# Minibinder variants against a pyridoxamine 5'-phosphate oxidase N-terminal domain-containing protein

Target sequence: MPAGHRDTQGWPLSPEIEKFLAADGQGILTTLRPDGTLHSVPVSFTWDSEARLARVMTVGMSKKARNLVQAPGGRVSLCQRDNISSWVTLEGTGTVHDDAERLADGSRRYSERYGKDWLNPPNPVVIEIAVDRVMSRNV

Starting minibinder, 85 residues: SNNLSKAEREELARLIIYMVEQLAKAGLIEKLNKKEREYLKEMLKLIEEYKKGHTYEELVDYIEKQVKKMSKEEVEFYLDVFDLV

In silico complex, binder last:
């Protein structure tokens, strides 16, 4: 295989992918609107390799959260790139949660990755992405 | 006008109050286009003036009444702008 060729990854993910997802960076999260069009926005997120979960801290009224509530079991795509040619895409099923345990866990993970506390907005939620497909290039 | 319930208008009001202040603190209002900046600065001014003599819950009620008057396009604007936080 040529170096840097994009490929669908098997499990467990390579140490290089794990390091890429743990370093500072944001992803572009894509969700489906109720009318079937795409909504794509930058998000901070955390990667839980053991659980195969990506987590996005947000508010319940955000479009990304509402898209998932309004289409249970919806597929999502989350792509992190650097400023050169490396990227990782996480695909899976998104769900939205607001219980204290998940919010606390998500906030702790956010602080660990980004070195700062997540904001304390009203009506916070965590989006959990149960990842079942990973693609990457030059990682 | 919009189709939000009273509960949804209150939730959006709380979000507007929080997010307009966070965007202002971070200097992010200045990164929006001119029309959007002027629109959000008007809301910030309303919030800052009203809260000087009122409780947070009174402020929420006040902003909820503003939300009730918003078009669907205005509601979507707030949801789009705040999606970046």
């Amino acid at each position: 295989m040529p170096a840097g060729h994009r490929d669908t990854q098997g499990w467990p993910l390579s140490p290089e992918i794990e390091k890429f997802l743990a370093a500072d960076g944001q992803g572009i999260l894509t969700t489906l609107r109720p009318d079937g069009t795409l909504h794509s926005v930058p998000v901070s997120f955390t990667w839980d390799s053991e659980a195969r979960l990506a987590r996005v801290m947000t508010v319940g009224m955000s479009k990304k959260a509402r898209n998932l509530v309004q289409a249970p079991g919806g597929r999502v795509s989350l792509c992190q790139r650097d400023n050169i040619s490396s990227w990782v895409t996480l695909e899976g099923t998104g769900t939205v949660h607001d219980d204290a345990e998940r919010l606390a866990d998500g906030s702790r993970r956010y602080s660990e990755r980004y070195g700062k506390d997540w904001l304390n907005p009203p009506n916070p939620v965590v989006i959990e992405i149960a990842v079942d497909r990973v693609m990457s290039r030059n990682v | 006008s919009n189709n939000l319930s009273k509960a949804e208008r209150e939730e959006l009001a709380r979000l507007i109050i929080y997010m307009v202040e966070q965007l202002a603190k971070a200097g992010l209002i200045e990164k929006l286009n001119k029309k959007e900046r002027e629109y959000l600065k008007e809301m910030l001014k309303l919030i800052e003036e009203y809260k000087k003599g009122h409780t947070y819950e009174e402020l929420v009620d006040y902003i909820e009444k503003q939300v009730k008057k918003m078009s669907k396009e205005e509601v979507e604007f707030y949801l789009d702008v705040f999606d970046l936080v």

The site on the target spans strand residues His39, Val41 and Met57 to Val59, a loop carrying Met61 and Ser62, and helical residues Lys63, Lys64 and Arg66. Another loop supplies Leu119, Pro121, Pro122 and Asn123. Binder helix 1 lies against this proline loop, Val59 and Met61, while helix 4 also meets Met61 and presents acidic side chains to the lysines.

All structures and outcomes are computed rather than measured, with each effect drawn from a comparison of predicted interfaces. Every design is built on the running best and compared with it.

## The proline loop and Val59

The first design mutates binder Tyr18 to Trp in helix 1, where the tyrosine rests against target Pro121 and Pro122. The predicted effect on binding is positive. Trp18 keeps both prolines and also reaches target Leu119, which suggests that the larger ring covers more of this nonpolar loop. The mutation is carried forward.

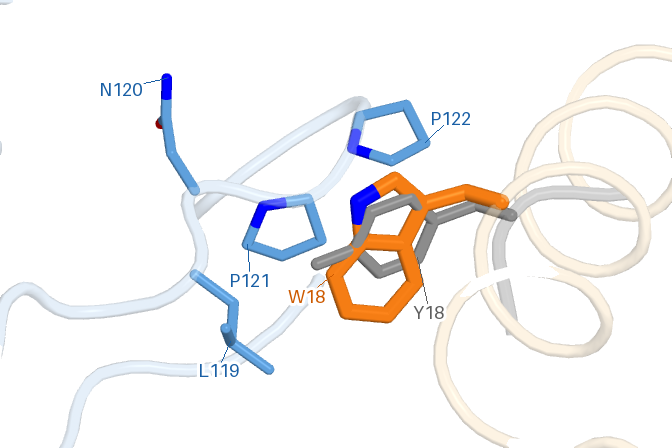
Binder Tyr18 to Trp, with the old side chain in gray, the new one in orange and target Leu119 to Pro122 in blue. In every panel, a dashed line is a polar contact in that particular model; the text goes by what most predictions agree on, which may be fewer bonds.

The next design combines binder Leu15 to Arg with Phe82 to Tyr. Both original residues contact target Val59, and Phe82, in helix 4, also meets Ser62. The pair is judged a large loss for predicted binding. No reliable placement of the binder emerges, so new contacts cannot be described. A charge forced against nonpolar Val59 is a plausible cause, but the tyrosine may contribute.

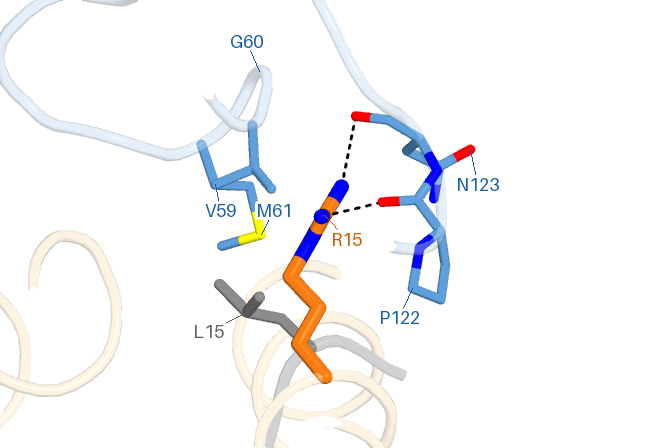
Binder Leu15 to Arg, near target Val59, Met61 and Pro122.

Binder Phe82 to Gln, made alone, puts a polar amide in place of the ring lying on target Val59 and Ser62. The modelled complex is likely no different in strength from that of the running best. Gln82 touches the same two residues, so an aromatic ring appears dispensable here. The mutation is not kept.

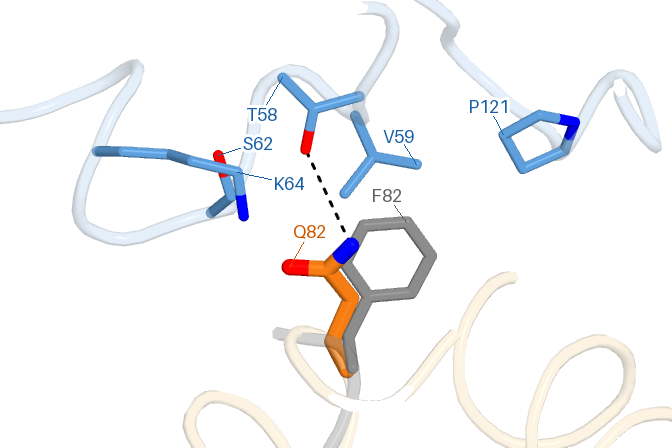
Binder Phe82 to Gln, with target Thr58, Val59 and Ser62.

## Around Met61 and Asn123

Binder Glu11 to Ser and Gln22 to Leu both fall in helix 1. Glu11 lies against target Met61 and Asn123, whereas Gln22 has no consistent partner. With both in place, predicted binding is about the same as for the running best. Ser11 gives up the packing but hydrogen bonds to Asn123, and Leu22 grazes target Leu119. These changes may offset one another, and neither mutation is retained.

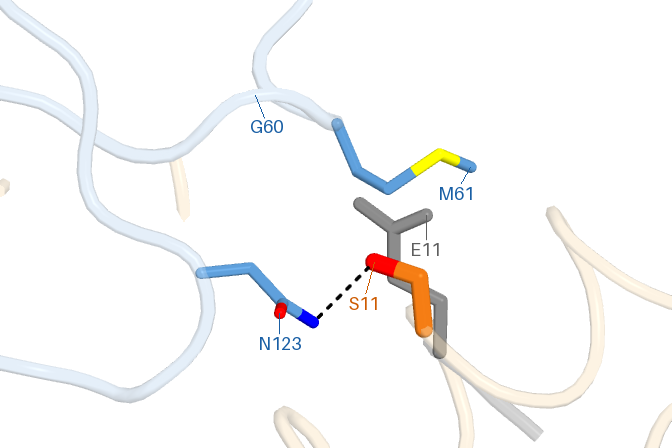
Binder Glu11 to Ser, beside target Gly60, Met61 and Asn123.

Binder Glu8 to Ile alters a helix 1 residue that only brushes target Met61. Once it is made, the binder is expected to grip about as tightly as the running best. Ile8 remains at the fringe of Met61, probably too peripheral to bury much surface. Elsewhere, binder Leu79 gains contact with target Arg66, and binder Asp83 gains backbone-mediated hydrogen bonds with target Lys64, without evident benefit. Glu8 stays.

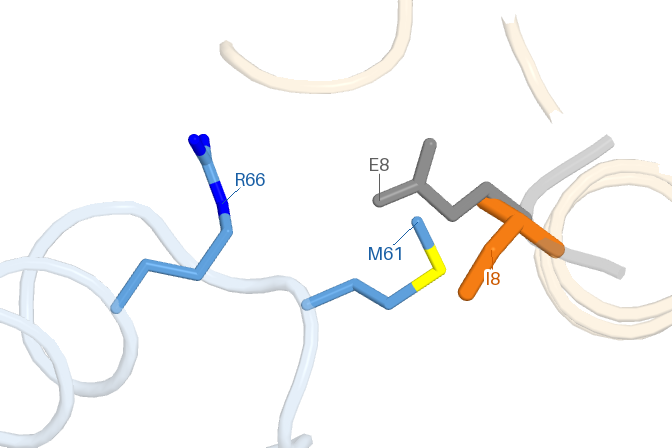
Binder Glu8 to Ile, with target Met61 and Arg66.

Another design pairs binder Glu11 to Ala, at the contact with target Met61 and Asn123, with Gln66 to Tyr, a helix 3 position with no stable target contact. The computed outlook for binding is negative. Ala11 keeps only Met61, Tyr66 finds no partner, and binder Asp83 loses its hydrogen bond to target His39. Losing Asn123, which serine still engages, may matter, although the two mutations are not separated. Both are set aside.

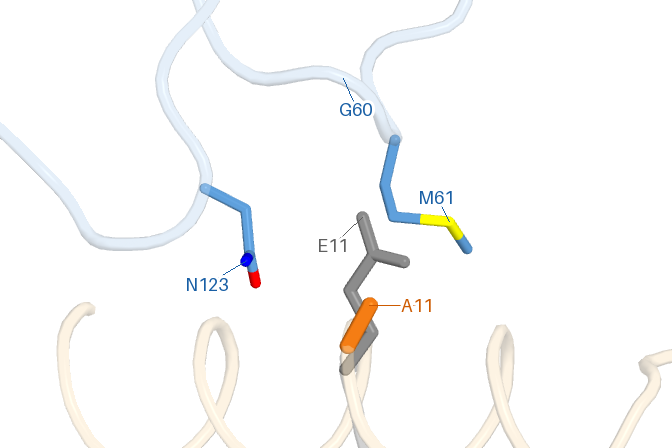
Binder Glu11 to Ala, beside target Gly60, Met61 and Asn123.

## Val59, Ser62 and the neighbouring surface

In helix 4, binder Leu79 to Phe accompanies Phe82 to Gln. Leu79 sits on target Met61, and Phe82 on Val59 and Ser62. The combination reads as a loss for predicted binding and is dropped. Phe79 adds target Arg66, but Gln82 keeps only Val59, and the bond from binder Asp83 to target His39 disappears. Because Gln82 alone is neutral, the bulkier residue at 79 is the likelier cause, alone or together with the glutamine.

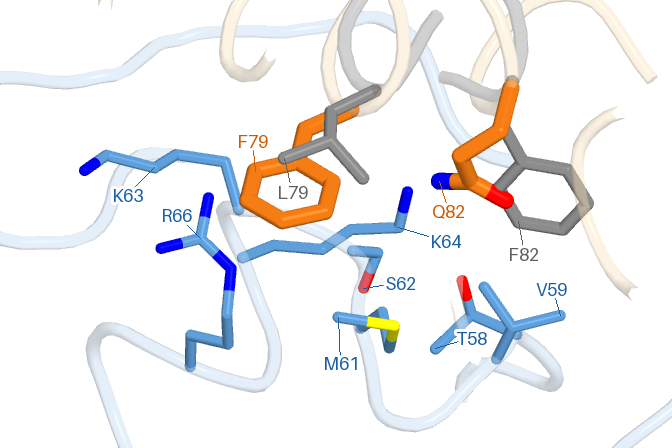
Binder Leu79 to Phe and Phe82 to Gln, with target Val59, Met61, Ser62 and Arg66.

Binder Phe82 to Val substitutes a short, branched side chain for the ring contacting target Val59 and Ser62. The resulting complex is predicted to be about as tight as with the running best. Val82 touches only Ser62, which suggests that contact with Val59 from this position is worth little. The running best is unchanged.

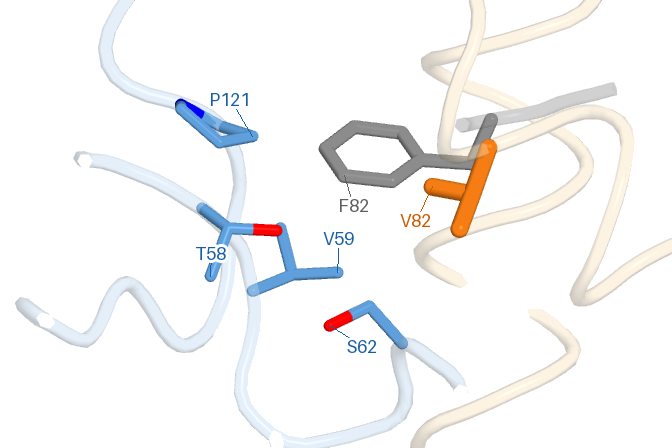
Binder Phe82 to Val, near target Thr58, Val59 and Ser62.

Binder Glu11 to Pro is combined with Phe82 to Tyr. The glutamate meets target Met61 and Asn123, and the phenylalanine meets Val59 and Ser62. With these mutations, modelled binding is weaker than for the running best. Pro11 has no lasting target contact, and Tyr82 retains only Val59. Proline lacks a backbone amide hydrogen and may distort helix 1, but tyrosine is never tested alone at 82 and could share the cost. Neither is kept.

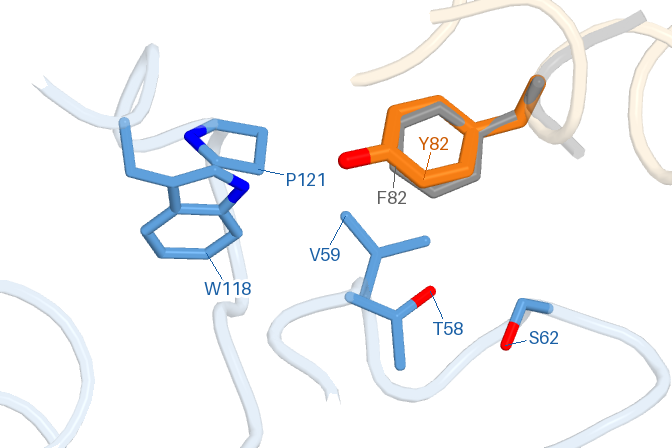
Binder Phe82 to Tyr, with target Val59, Ser62, Trp118 and Pro121.

Binder Gln22 to Met changes a residue that makes no regular contact with the target. The mutant is expected to hold the target about as firmly as the running best does. Like leucine before it, Met22 just skims target Leu119, so the position seems too far out to add useful packing. Gln22 remains.

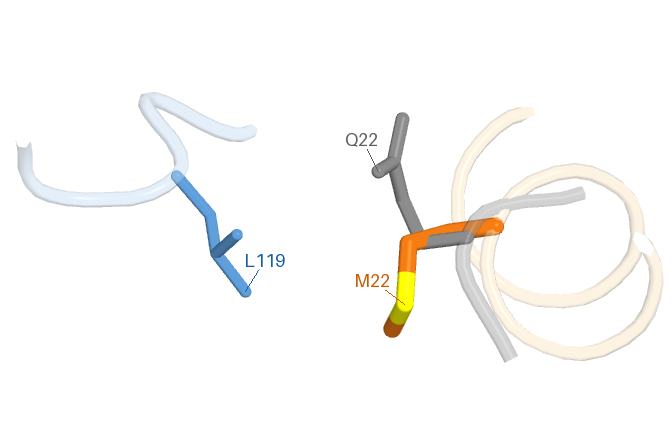
Binder Gln22 to Met, alongside target Leu119.

Binder Phe82 to Ala reduces the side chain on target Val59 and Ser62 to a methyl group. The predicted binding outlook is positive, and this design becomes the running best. Ala82 touches only Ser62, as valine does, so the contacts alone do not explain the gain. A very small residue may let helix 4 settle against the target in a way that phenylalanine, glutamine and valine do not.

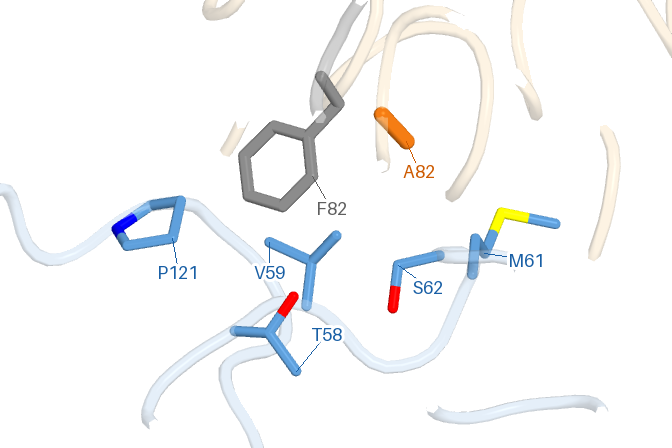
Binder Phe82 to Ala, with target Thr58, Val59, Met61 and Ser62.

With Trp18 and Ala82 now present, binder Leu15 to Ile reshapes the side chain resting on target Val59. This amounts to a loss for computed binding. Ile15 contacts both Val59 and Met61, so no missing partner accounts for it. Branching next to the backbone may fit less well or make helix 1 less stable. Leu15 is retained.

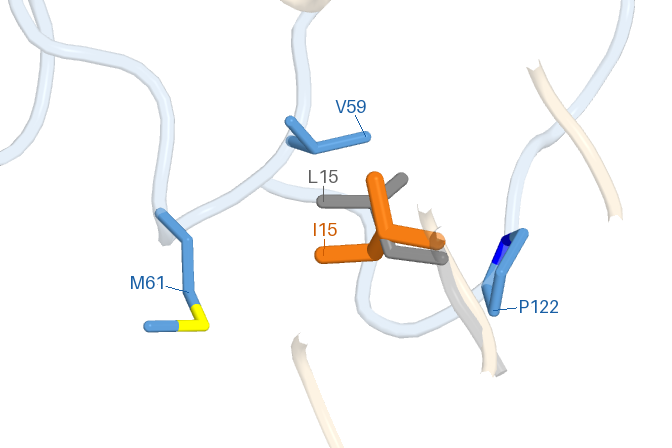
Binder Leu15 to Ile, near target Val59, Met61 and Pro122.

## His39, Lys63 and Lys64

Binder Glu76 to His and Asp83 to Arg replace two acids in helix 4. Glu76 forms a salt bridge with target Lys63. Asp83 forms one with target Lys64, lies against Ser62 and Lys63, and hydrogen bonds to His39 and the backbone of both lysines. The predicted complex is far looser than with the running best. His76 makes no stable contact, Arg83 only rests on target Val41, and binder Asp80 loses its salt bridge to Lys63. Removing acids and adding a positive charge beside two lysines probably spoils the charge match. Both mutations are discarded.

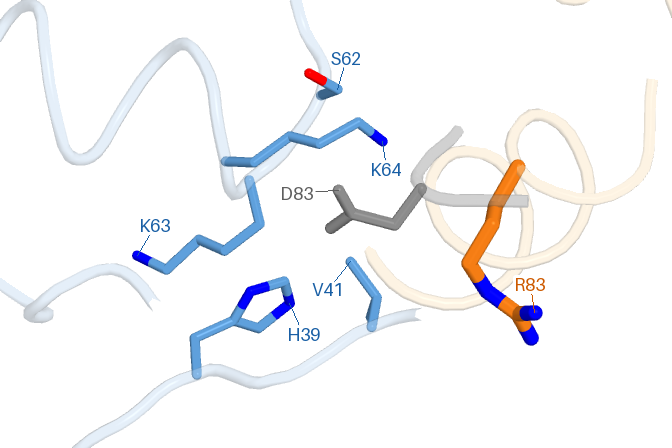
Binder Asp83 to Arg, with target His39, Val41, Lys63 and Lys64.

Binder Glu76 to Trp, on its own, exchanges a salt-bridge partner of target Lys63 for a large neutral ring. With it in place, predicted binding is weaker than for the running best. Trp76 does not engage the target, and the bridge from binder Asp80 to Lys63 is again lost. The two acids may hold this flexible lysine in position together. Glu76 stays.

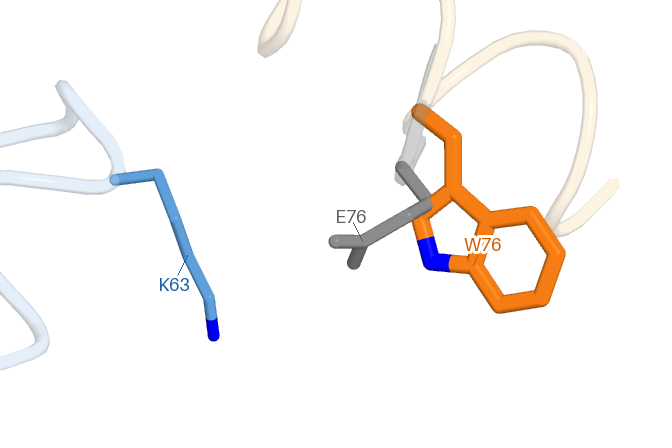
Binder Glu76 to Trp, beside target Lys63.

Binder Asp83 to Ser shortens and neutralizes the residue that links target His39 with Ser62, Lys63 and Lys64. The binder is then expected to grip more loosely than the running best. Ser83 keeps only the hydrogen bond from its own backbone to Lys64, and binder Glu76 and Asp80 both lose their bridges to Lys63. The carboxylate therefore seems to anchor this stretch of helix 4, and Asp83 is kept.

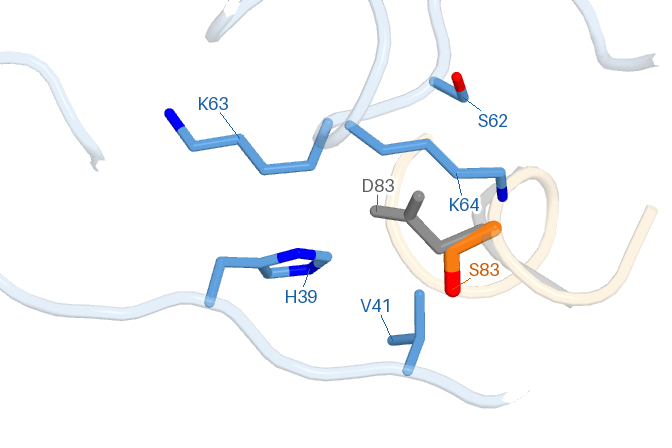
Binder Asp83 to Ser, with target His39, Ser62, Lys63 and Lys64.

## Leu119 and the prolines

Binder Trp18 to Met is paired with Leu79 to Val. Trp18 covers target Leu119, Pro121 and Pro122, while Leu79 meets Met61. The modelled effect on binding is strongly negative, and neither mutation is carried forward. Met18 keeps the same partners, and Val79 adds target Ser62. Binder Glu11 gains a hydrogen bond to target Asn123 and binder Gln22 reaches Leu119, but both salt bridges to target Lys63 vanish. A flexible chain may cover the prolines less well than a ring, or valine may shift helix 4; the design cannot distinguish the two.

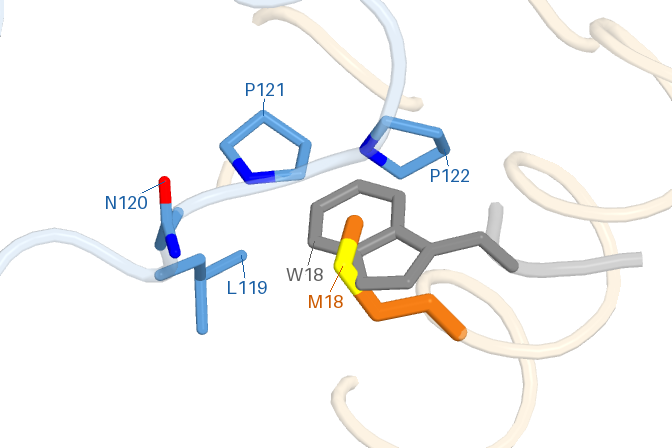
Binder Trp18 to Met, against target Leu119, Pro121 and Pro122.

Binder Trp18 to Phe, at the same contact with target Leu119 and the prolines, is combined with Val85 to Phe. Val85, the binder's C-terminal residue, lightly touches target Met57, Thr58, Val59, Lys64 and Pro121. The pair is judged a gain for predicted binding, and both are kept. Phe18 preserves the tryptophan's partners, while Phe85 lies against Leu119 and hydrogen bonds through its backbone to Thr58. A better-seated terminus may explain the gain, although neither mutation is tested alone.

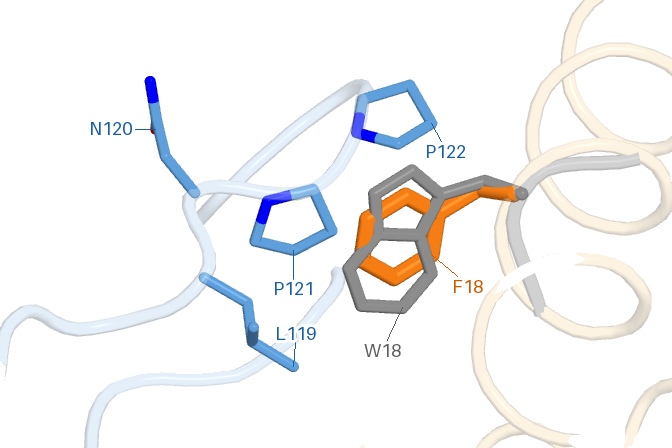
Binder Trp18 to Phe, against target Leu119, Pro121 and Pro122.

## The whole interface

This last design is the best overall. It differs from the start by Tyr18 to Phe, Phe82 to Ala and Val85 to Phe. Its predicted binding is far better than that of the start, and its interface is modelled with confidence.

Final sequence: SNNLSKAEREELARLIIFMVEQLAKAGLIEKLNKKEREYLKEMLKLIEEYKKGHTYEELVDYIEKQVKKMSKEEVEFYLDVADLF

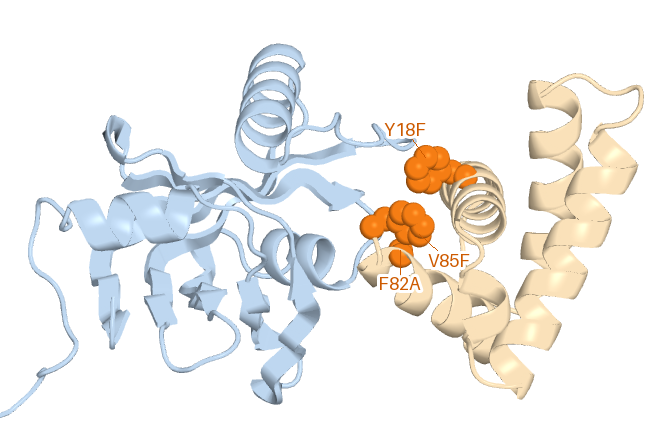
The final complex, with the target in pale blue, the binder in pale orange and side chains that differ from the start as orange spheres.

The predictions favor a binder that joins an acidic patch to a closely fitted nonpolar surface. Binder Asp83 engages target His39 and the lysines, while Glu76 and Asp80 pair with Lys63. An aromatic ring at binder position 18 suits the target's proline loop: tryptophan improves on tyrosine, and phenylalanine does well alongside Phe85, which also reaches target Leu119. Leucine is the favored residue among those tried at binder positions 15 and 79, over target Val59 and Met61, and alanine is favored at 82. Binder position 11 appears to benefit from a polar side chain that reaches target Asn123, though that evidence comes only from paired mutations.

Nonpolar replacements at the peripheral binder positions 8 and 22 bring no predicted advantage. The predictions argue against removing the acids at 76 and 83 or placing isoleucine at 15. Less certainly, because each comes with a second mutation, they also disfavor arginine at 15, proline or alanine at 11, methionine at 18, phenylalanine or valine at 79, and tyrosine at 82.